Side-chain replacements in an antibody against a KTSC domain-containing protein

The starting design is an antibody Fv modelled against a KTSC domain-containing protein from Mesorhizobium. Every structure and binding outcome here comes from computation rather than experiment.

Target sequence: MPVQKAAALEPERYTVYCADDRIEVSFWDIEQMKVRAGSNVCQFQSYTSYSNALNFAQKNFGGEGATCSC

Starting design: VH: QVQLVESGGGVVQPGRSLRLSCAASGFTLSDYNMHWVRQTPDRGLEWVAIIKLKEGNPFYADSVKGRFTISRDNYKNTLYLQMNSLRAEDTAVYFCARLVAQKTSDDDFEYWGQGTLVTVSS VL: DIQMTQSPSTLSASVGDRVTITCRASQSIRRYLAWYQQKPGKAPKLLIYKASNLDTGVPSRFSGSGSGTEFTLTISGLQPDDFVTYYCLQDKNPFTFGQGTKVEIK

Backbone model:
Amino acid sequence: MPVQKAAALEPERYTVYCADDRIEVSFWDIEQMKVRAGSNVCQFQSYTSYSNALNFAQKNFGGEGATCSC
Amino acid sequence: QVQLVESGGGVVQPGRSLRLSCAASGFTLSDYNMHWVRQTPDRGLEWVAIIKLKEGNPFYADSVKGRFTISRDNYKNTLYLQMNSLRAEDTAVYFCARLVAQKTSDDDFEYWGQGTLVTVSS
Amino acid sequence: DIQMTQSPSTLSASVGDRVTITCRASQSIRRYLAWYQQKPGKAPKLLIYKASNLDTGVPSRFSGSGSGTEFTLTISGLQPDDFVTYYCLQDKNPFTFGQGTKVEIK
């Protein structure tokens, strides 16, 4: 039987996506993002910190709103 | 038919803790993203927390992060908000809600409870 | 958090009027905006999602528009039941309500 800690919580997660040809950082998973932004969505990297996800988006793509493609 | 019923509100002193409950019927809680939203007459509506469907990843407003914990008991079909280190500004009516941020069909309806009052006062 | 500035705070109008309520976001939220109506003593009710999509059962006199940082809710031909409070909600990251607009009878 699995060891279970009292009320263990899943961590917050922020993922960098290309959604509708723009870079977007979101806490939604990829299936939810496809509902929000359309089926042309791909993901790059996830972080437990929103600012770390934004830094990744800035350094690698020019920030949220930058043009991208899947 | 879908119903959400909050309970556990009351008057507490600053620094104390309180746990709110939201009993759900007519649907399975873990199939939906579930939220806590609070309201005061002067500040209006303020979003507090979400617990995501299935996996249960929680997210919090900055004003409550580190002090409040959202959770659910899938057996009891009940949503919880554990509120620690309560402050006067936490005084509000607290609603649990099934919000439809990502509506995909006409059958995706929002549901809100009636609210439960929390008063944090010396 | 993304700040939402809703204007006006209070709006006086007559039955039959066309009114417009505005929300501005502190950064682009694309079309991730919803509008809510709240009657006294009741929970909020969703009107518009994804900036312009009417929720099921909402009368067609309600409409929404905008993207990016500026959004409007328009009520064409105000009815007596419309003299209540309206809120916008950004759901891009994570969730922020505007401060509300109370629509009052002139």
């Amino acid at each position: 039987m699995p060891v279970q800690k009292a009320a263990a919580l899943e961590p917050e997660r922020y993922t960098v996506y290309c959604a509708d040809d723009r870079i977007e950082v979101s806490f939604w998973d990829i299936e939810q993002m496809k509902v929000r932004a359309g089926s042309n969505v791909c993901q790059f990297q996830s972080y437990t910190s929103y600012s770390n996800a934004l830094n990744f988006a800035q350094k690698n793509f020019g920030g949220e709103g930058a043009t991208c493609s899947c | 038919q879908v119903q959400l019923v909050e309970s556990g509100g009351g008057v507490v002193q600053p620094g104390r803790s309180l746990r709110l409950s939201c009993a759900a019927s007519g649907f399975t809680l873990s199939d939906y993203n579930m939220h806590w939203v609070r309201q005061t007459p002067d500040r209006g509506l303020e979003w507090v927390a979400i617990i995501k469907l299935k996996e249960g990843n929680p997210f919090y407003a900055d004003s409550v992060k580190g002090r409040f914990t959202i959770s659910r008991d899938n057996y009891k079909n009940t949503l919880y908000l554990q509120m620690n280190s309560l402050r006067a500004e936490d005084t509000a009516v607290y609603f649990c809600a099934r919000l439809v941020a990502q509506k995909t069909s006409d059958d995706d309806f929002e549901y809100w409870g009636q609210g439960t009052l929390v008063t944090v006062s010396s | 958090d993304i700040q939402m500035t809703q204007s006006p705070s209070t709006l006086s109008a007559s039955v039959g009027d066309r009114v417009t309520i505005t929300c501005r976001a502190s950064q682009s939220i694309r079309r991730y905006l919803a509008w809510y109506q709240q009657k006294p003593g009741k929970a909020p009710k969703l009107l518009i999602y994804k900036a312009s999509n009417l929720d099921t059962g909402v009368p067609s006199r309600f409409s929404g528009s905008g993207s990016g940082t500026e959004f409007t809710l328009t009520i064409s031909g105000l009815q007596p039941d419309d003299f209540v409070t309206y809120y916008c909600l950004q759901d891009k990251n994570p969730f922020t309500f505007g401060q509300g607009t109370k629509v009052e009878i002139k």

H: and L: mark the antibody's heavy and light chains, and unprefixed residues belong to the target. Numbering runs sequentially along each chain.

The target's Phe27 and Trp28 lie against a surface formed by H:Asn33, H:Ile50, H:Phe59, L:Pro94 and L:Phe95. On a target helix, Arg36 forms a salt bridge with L:Asp91 and touches H:Gln102, L:Tyr32 and L:Lys50. CDR-L1 faces the acidic Asp20 and Glu24.

How does the L:Tyr32His variant compare with the starting design in affinity? It is predicted to fall short. In CDR-L1, the tyrosine hydrogen-bonds to Glu24 and rests against both Glu24 and Arg36. The histidine cannot be placed reliably, so its contacts offer no explanation.

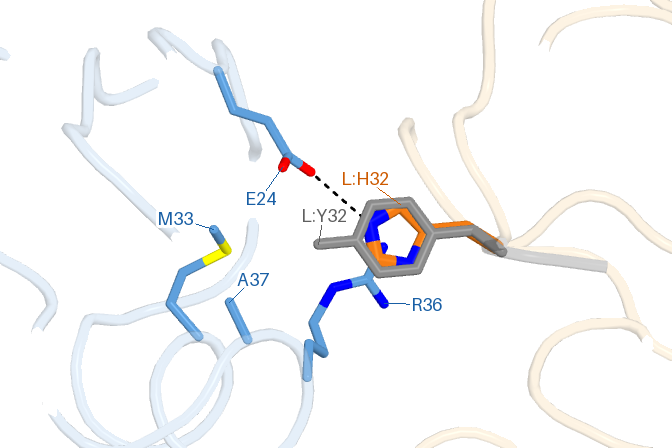
L:Tyr32His is shown with the old side chain in gray, the new one in orange, and target Glu24, Met33, Arg36 and Ala37 in blue. Here and below, any dashes link polar atoms that lie close in one sampled model; some don't hold up in repeat predictions, and the text doesn't count them.

Does L:Arg30Lys loosen the hold on the target? No, the predicted hold is about the same. This CDR-L1 arginine pairs with Asp20 and Glu24 and hydrogen-bonds to the Ala19 backbone. Lysine keeps only the Glu24 salt bridge, which may be enough.

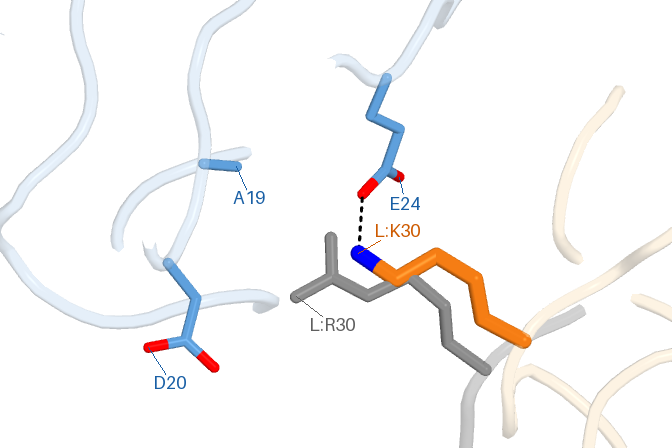
L:Arg30Lys is shown with target Ala19, Asp20 and Glu24.

What does L:Lys50Ile do to affinity? Predicted affinity hardly moves, and the starting design stays. The CDR-L2 lysine hydrogen-bonds to the Val35 backbone and lies against Arg36, whereas isoleucine only grazes Arg36. A new backbone hydrogen bond between L:Asp91 and Trp28 may compensate, although H:Lys52 also nears the like-charged Arg13.

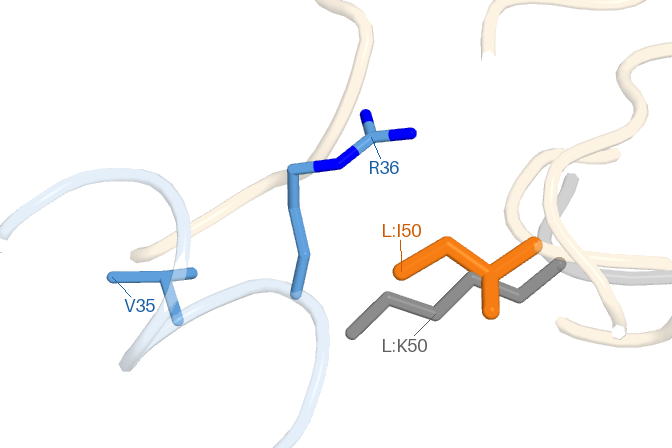
L:Lys50Ile is shown with target Val35 and Arg36.

How does H:Lys103Leu compare with the best design so far? It is predicted to bind better and is carried forward. The CDR-H3 lysine has no steady target contact, while leucine settles against Trp28, Gln32 and Val35. Covering this partly nonpolar patch probably outweighs the loss of H:Thr104's contact with Val35.

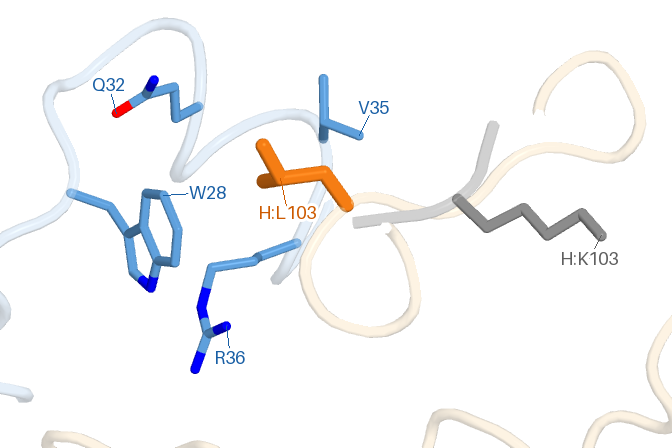
H:Lys103Leu is shown with target Trp28, Gln32, Val35 and Arg36.

Does H:Lys52Leu weaken the hold? Yes, the modelled hold is reduced. In the current design, this CDR-H2 lysine touches Trp28 and hydrogen-bonds to Gln32 and the Phe27 backbone. Leucine contacts both aromatic residues, but its side chain cannot donate hydrogen bonds. A new bond from H:Asn33 to Gln32 apparently does not make up for that.

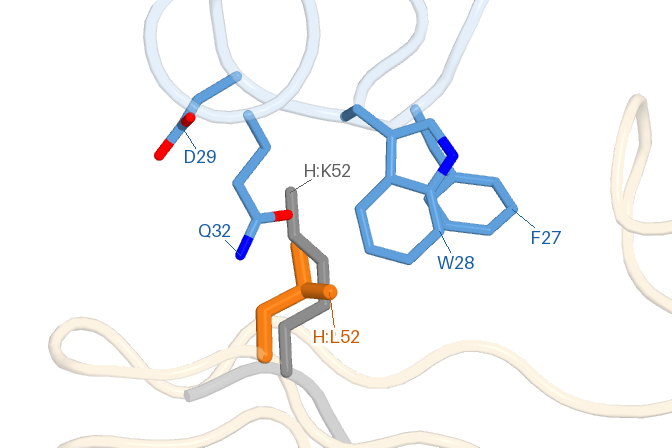
H:Lys52Leu is shown with target Phe27, Trp28, Asp29 and Gln32.

What effect does H:Asn57Ser have on affinity? It leaves the prediction about level and is not kept. Like asparagine, serine at this CDR-H2 position touches Glu10 and hydrogen-bonds to the Pro11 backbone. An added contact between H:Pro58 and Leu9 brings no evident benefit.

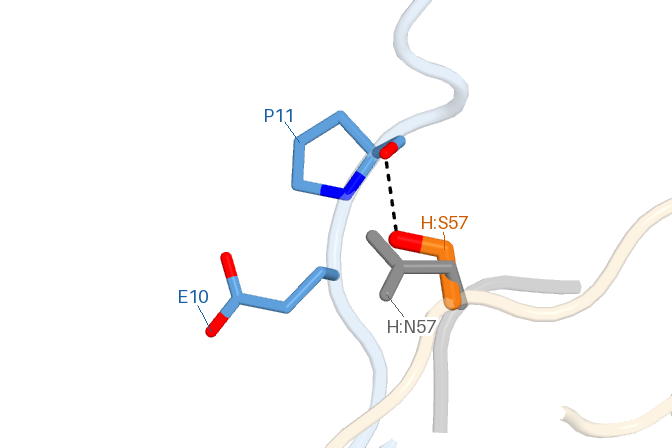
H:Asn57Ser is shown with target Glu10 and Pro11.

How does H:Asn57Phe measure up to the best design so far? It is a close match in predicted affinity, so asparagine stays. Phenylalanine gives up the Pro11 hydrogen bond and only brushes Glu10, Pro11 and Arg13, suggesting that this bond contributes little.

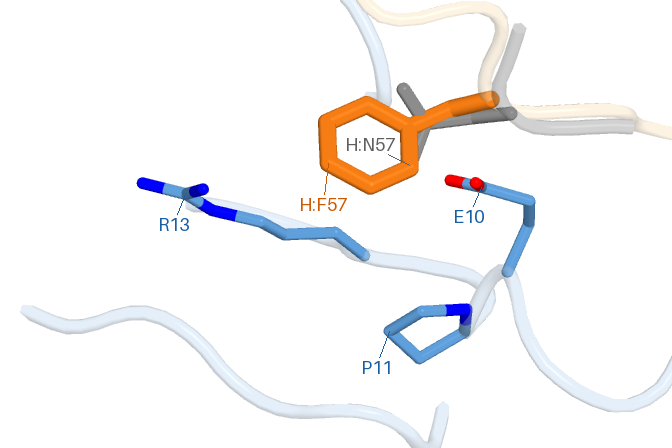
H:Asn57Phe is shown with target Glu10, Pro11 and Arg13.

Does L:Tyr32Leu reduce the antibody's grip? Yes, the predicted grip is far weaker. Leucine still meets Arg36 but loses tyrosine's packing and hydrogen bond with Glu24. L:Arg30 also lets go of Ala19 and Arg22, and L:Lys50 stops packing against Arg36, so the ring may support its neighbours too.

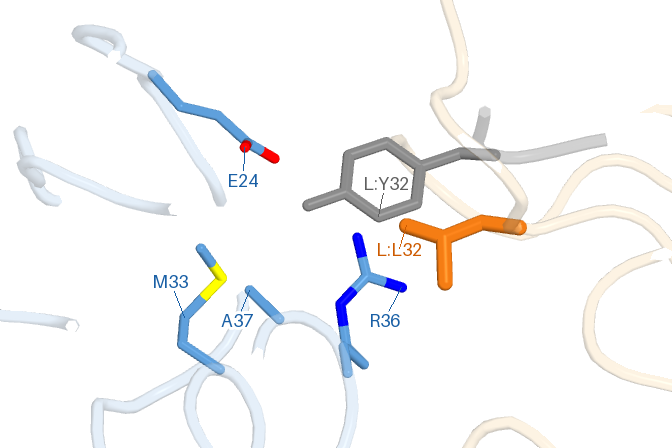
L:Tyr32Leu is shown with target Glu24, Met33, Arg36 and Ala37.

What does L:Tyr32Trp do to affinity? It raises predicted affinity and is kept alongside H:Leu103. Tryptophan preserves the Glu24 hydrogen bond and the packing against Glu24 and Arg36, and also reaches Ala37. Next door, L:Arg31 gains a salt bridge with Asp20. A broader ring that still donates a hydrogen bond seems to suit this site.

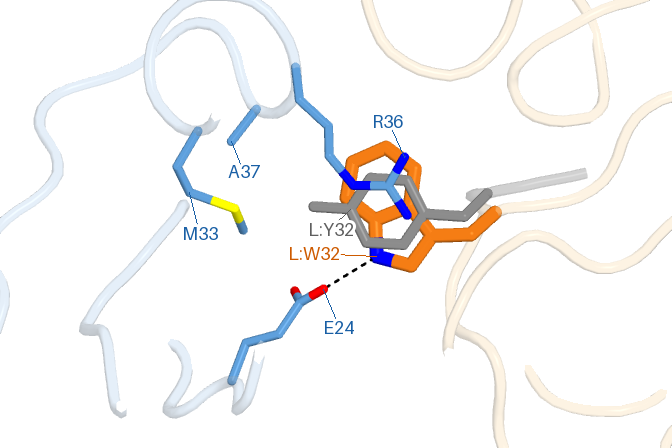
L:Tyr32Trp is shown with target Glu24, Met33, Arg36 and Ala37.

How does H:Leu103Gly fare against the best design so far? Its computed affinity falls short. Leucine now lies against Trp28 and Gln32, whereas glycine, with no side chain, scarcely reaches Val35. Among other shifts, H:Lys52 loses its bond to Gln32 and L:Arg30 its bridge to Asp20. The uncovered patch is a likely cost.

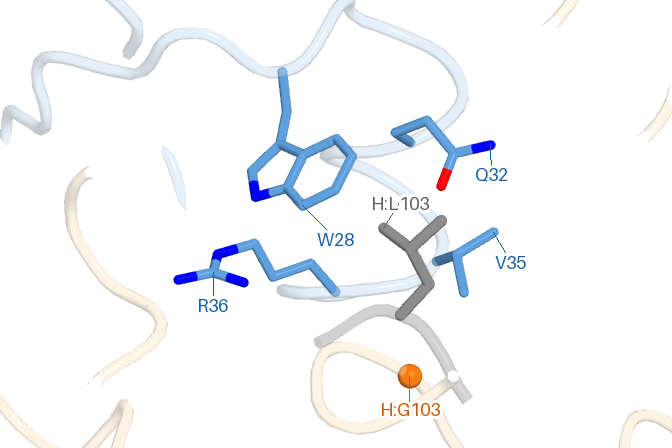
H:Leu103Gly is shown with target Trp28, Gln32, Val35 and Arg36.

Does H:Ile50Phe loosen the hold? No, the predicted hold is essentially unaffected, and isoleucine stays. This CDR-H2 residue only skims Trp28 in the current design. Phenylalanine presses against Phe27 and Trp28, while H:Pro58 loses Leu9. More local contact need not improve the whole interface.

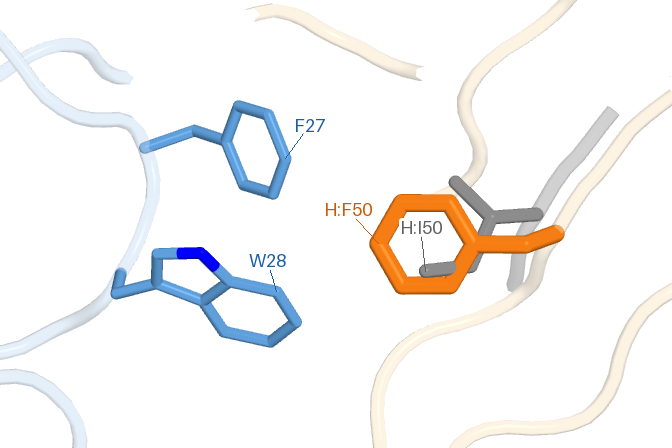
H:Ile50Phe is shown with target Phe27 and Trp28.

What happens to affinity with L:Trp32Arg? It is predicted to drop sharply. Arginine might seem a natural partner for Glu24, but it replaces a ring that also lies against Arg36 and Ala37. Repulsion from Arg36 is possible, though the model gives no dependable placement to confirm it.

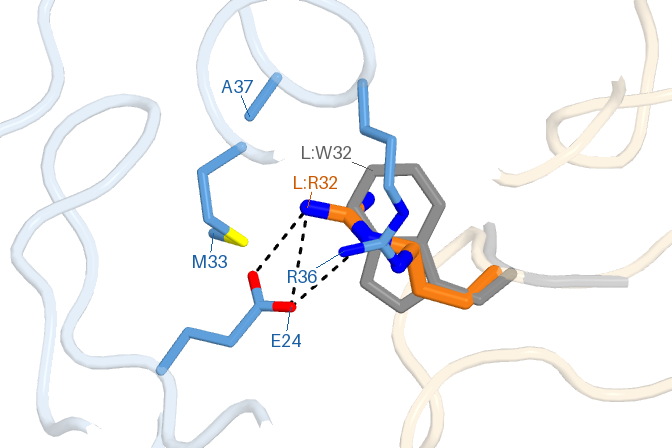
L:Trp32Arg is shown with target Glu24, Met33, Arg36 and Ala37.

How does the H:Gln102Glu variant compare with the best design so far? It falls far short in predicted affinity. The CDR-H3 glutamine rests on Trp28 and makes a backbone hydrogen bond with Arg36. Glutamate loses both and merely grazes Arg36. The shapes are similar, so the cost may come from putting a charge in a sheltered spot.

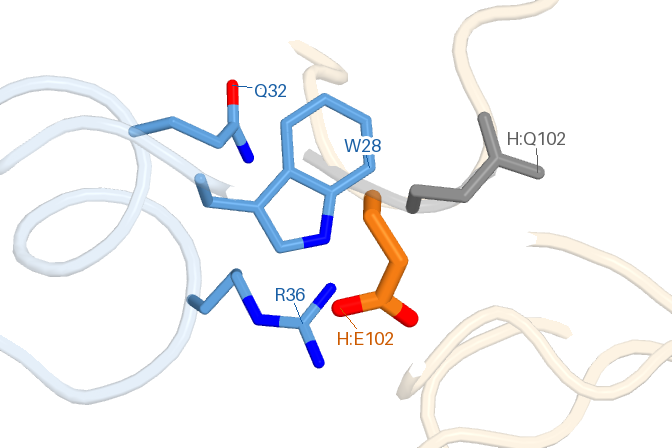
H:Gln102Glu is shown with target Trp28, Gln32 and Arg36.

Does L:Trp32Asp weaken the hold? Yes, the modelled hold is greatly reduced. Aspartate forms a salt bridge with Arg36 but gives up tryptophan's packing and its Glu24 hydrogen bond. H:Asn33 and H:Lys52 also lose contact with Trp28. A charge pair appears to be a poor substitute for the large ring.

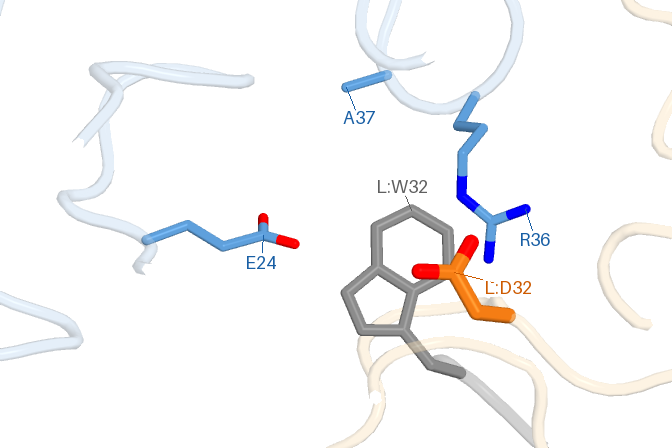
L:Trp32Asp is shown with target Glu24, Arg36 and Ala37.

What does H:Leu103His do to affinity? It lowers predicted affinity steeply. Histidine abandons leucine's contacts with Trp28 and Gln32 and only brushes Val35. Among changes elsewhere, H:Asn57 parts from Glu10 and Pro11. A rigid, polar ring probably fits this patch less well than an aliphatic side chain.

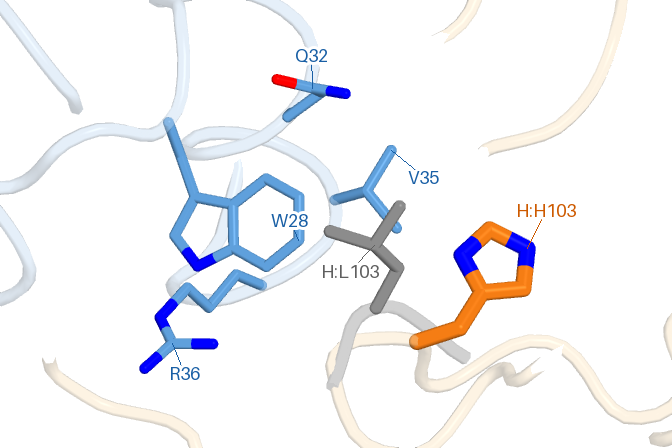
H:Leu103His is shown with target Trp28, Gln32, Val35 and Arg36.

How does L:Phe95Tyr stand against the best design so far? It is predicted to bind less well. This CDR-L3 ring keeps its Phe27 contact and adds Trp28, but H:Gln102 loses its Trp28 packing and its backbone bond with Arg36. The added hydroxyl may disturb CDR-H3 enough to outweigh gains elsewhere.

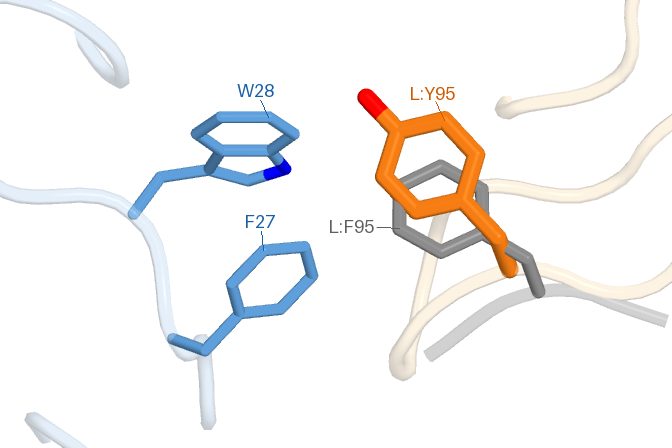
L:Phe95Tyr is shown with target Phe27 and Trp28.

Does L:Pro94Val reduce the grip? Yes, the computed grip weakens. Valine sits against Phe27, which the CDR-L3 proline now hardly touches, yet H:Asn33, H:Asn57 and H:Pro58 lose packing with Trp28, Glu10 and Leu9, respectively. Proline's rigidity may maintain a useful loop shape.

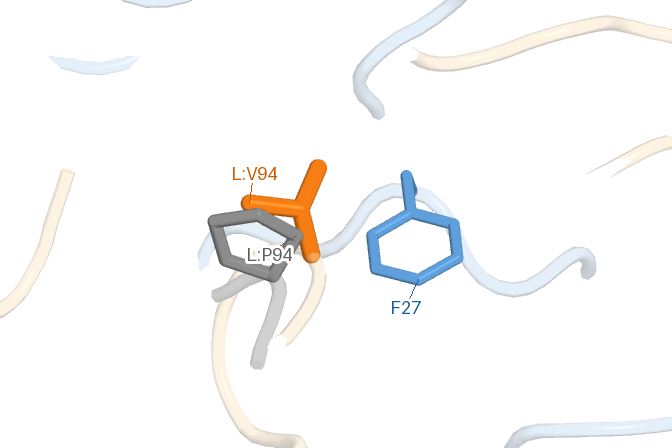
L:Pro94Val is shown with target Phe27.

What effect does L:Asn93His have on affinity? It raises predicted affinity and is kept. The CDR-L3 asparagine rests against Tyr50, while histidine meets both Tyr14 and Tyr50. Its flat ring plausibly offers these aromatic residues a better packing surface.

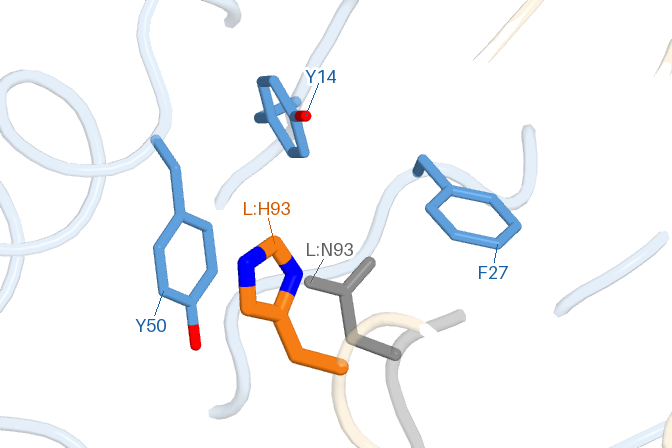
L:Asn93His is shown with target Tyr14, Phe27 and Tyr50.

The best design overall combines the replacements H:Lys103Leu, L:Tyr32Trp and L:Asn93His. It is predicted to bind far better than the starting design, and its interface is modelled with confidence.

Final design: VH: QVQLVESGGGVVQPGRSLRLSCAASGFTLSDYNMHWVRQTPDRGLEWVAIIKLKEGNPFYADSVKGRFTISRDNYKNTLYLQMNSLRAEDTAVYFCARLVAQLTSDDDFEYWGQGTLVTVSS VL: DIQMTQSPSTLSASVGDRVTITCRASQSIRRWLAWYQQKPGKAPKLLIYKASNLDTGVPSRFSGSGSGTEFTLTISGLQPDDFVTYYCLQDKHPFTFGQGTKVEIK

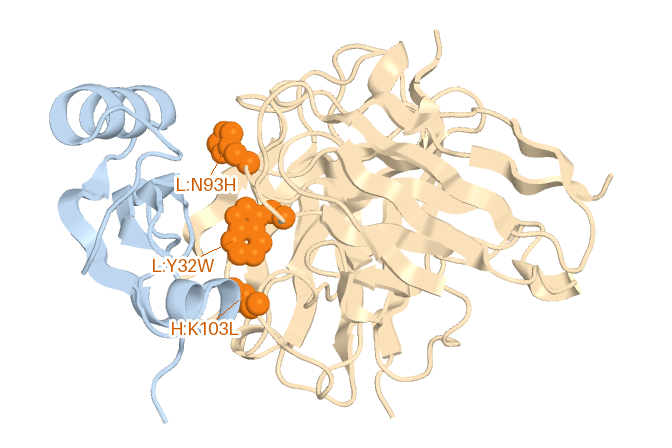
The final complex shows the target in pale blue and the antibody in pale orange, with changed side chains as orange spheres.

Against this target, the predictions favor a large aromatic hydrogen-bond donor at L:32, preferably tryptophan, facing Glu24, Arg36 and Ala37. They also favor nonpolar leucine at H:103 against Trp28 and Gln32, and a histidine ring at L:93 against Tyr14 and Tyr50. They support keeping the hydrogen-bonding H:Lys52, the neutral H:Gln102, and L:Pro94 and L:Phe95 near Phe27. The salt bridges from L:Asp91 to Arg36 and L:Lys92 to Glu64 appear in both the starting and final designs, though no variant tests them.

Positions L:30, L:50, H:50 and H:57 tolerate the replacements tried without a predicted gain. The predictions argue against smaller or charged residues at L:32, glycine or histidine at H:103, and glutamate at H:102. They also favor judging each new contact alongside whatever the rest of the interface loses.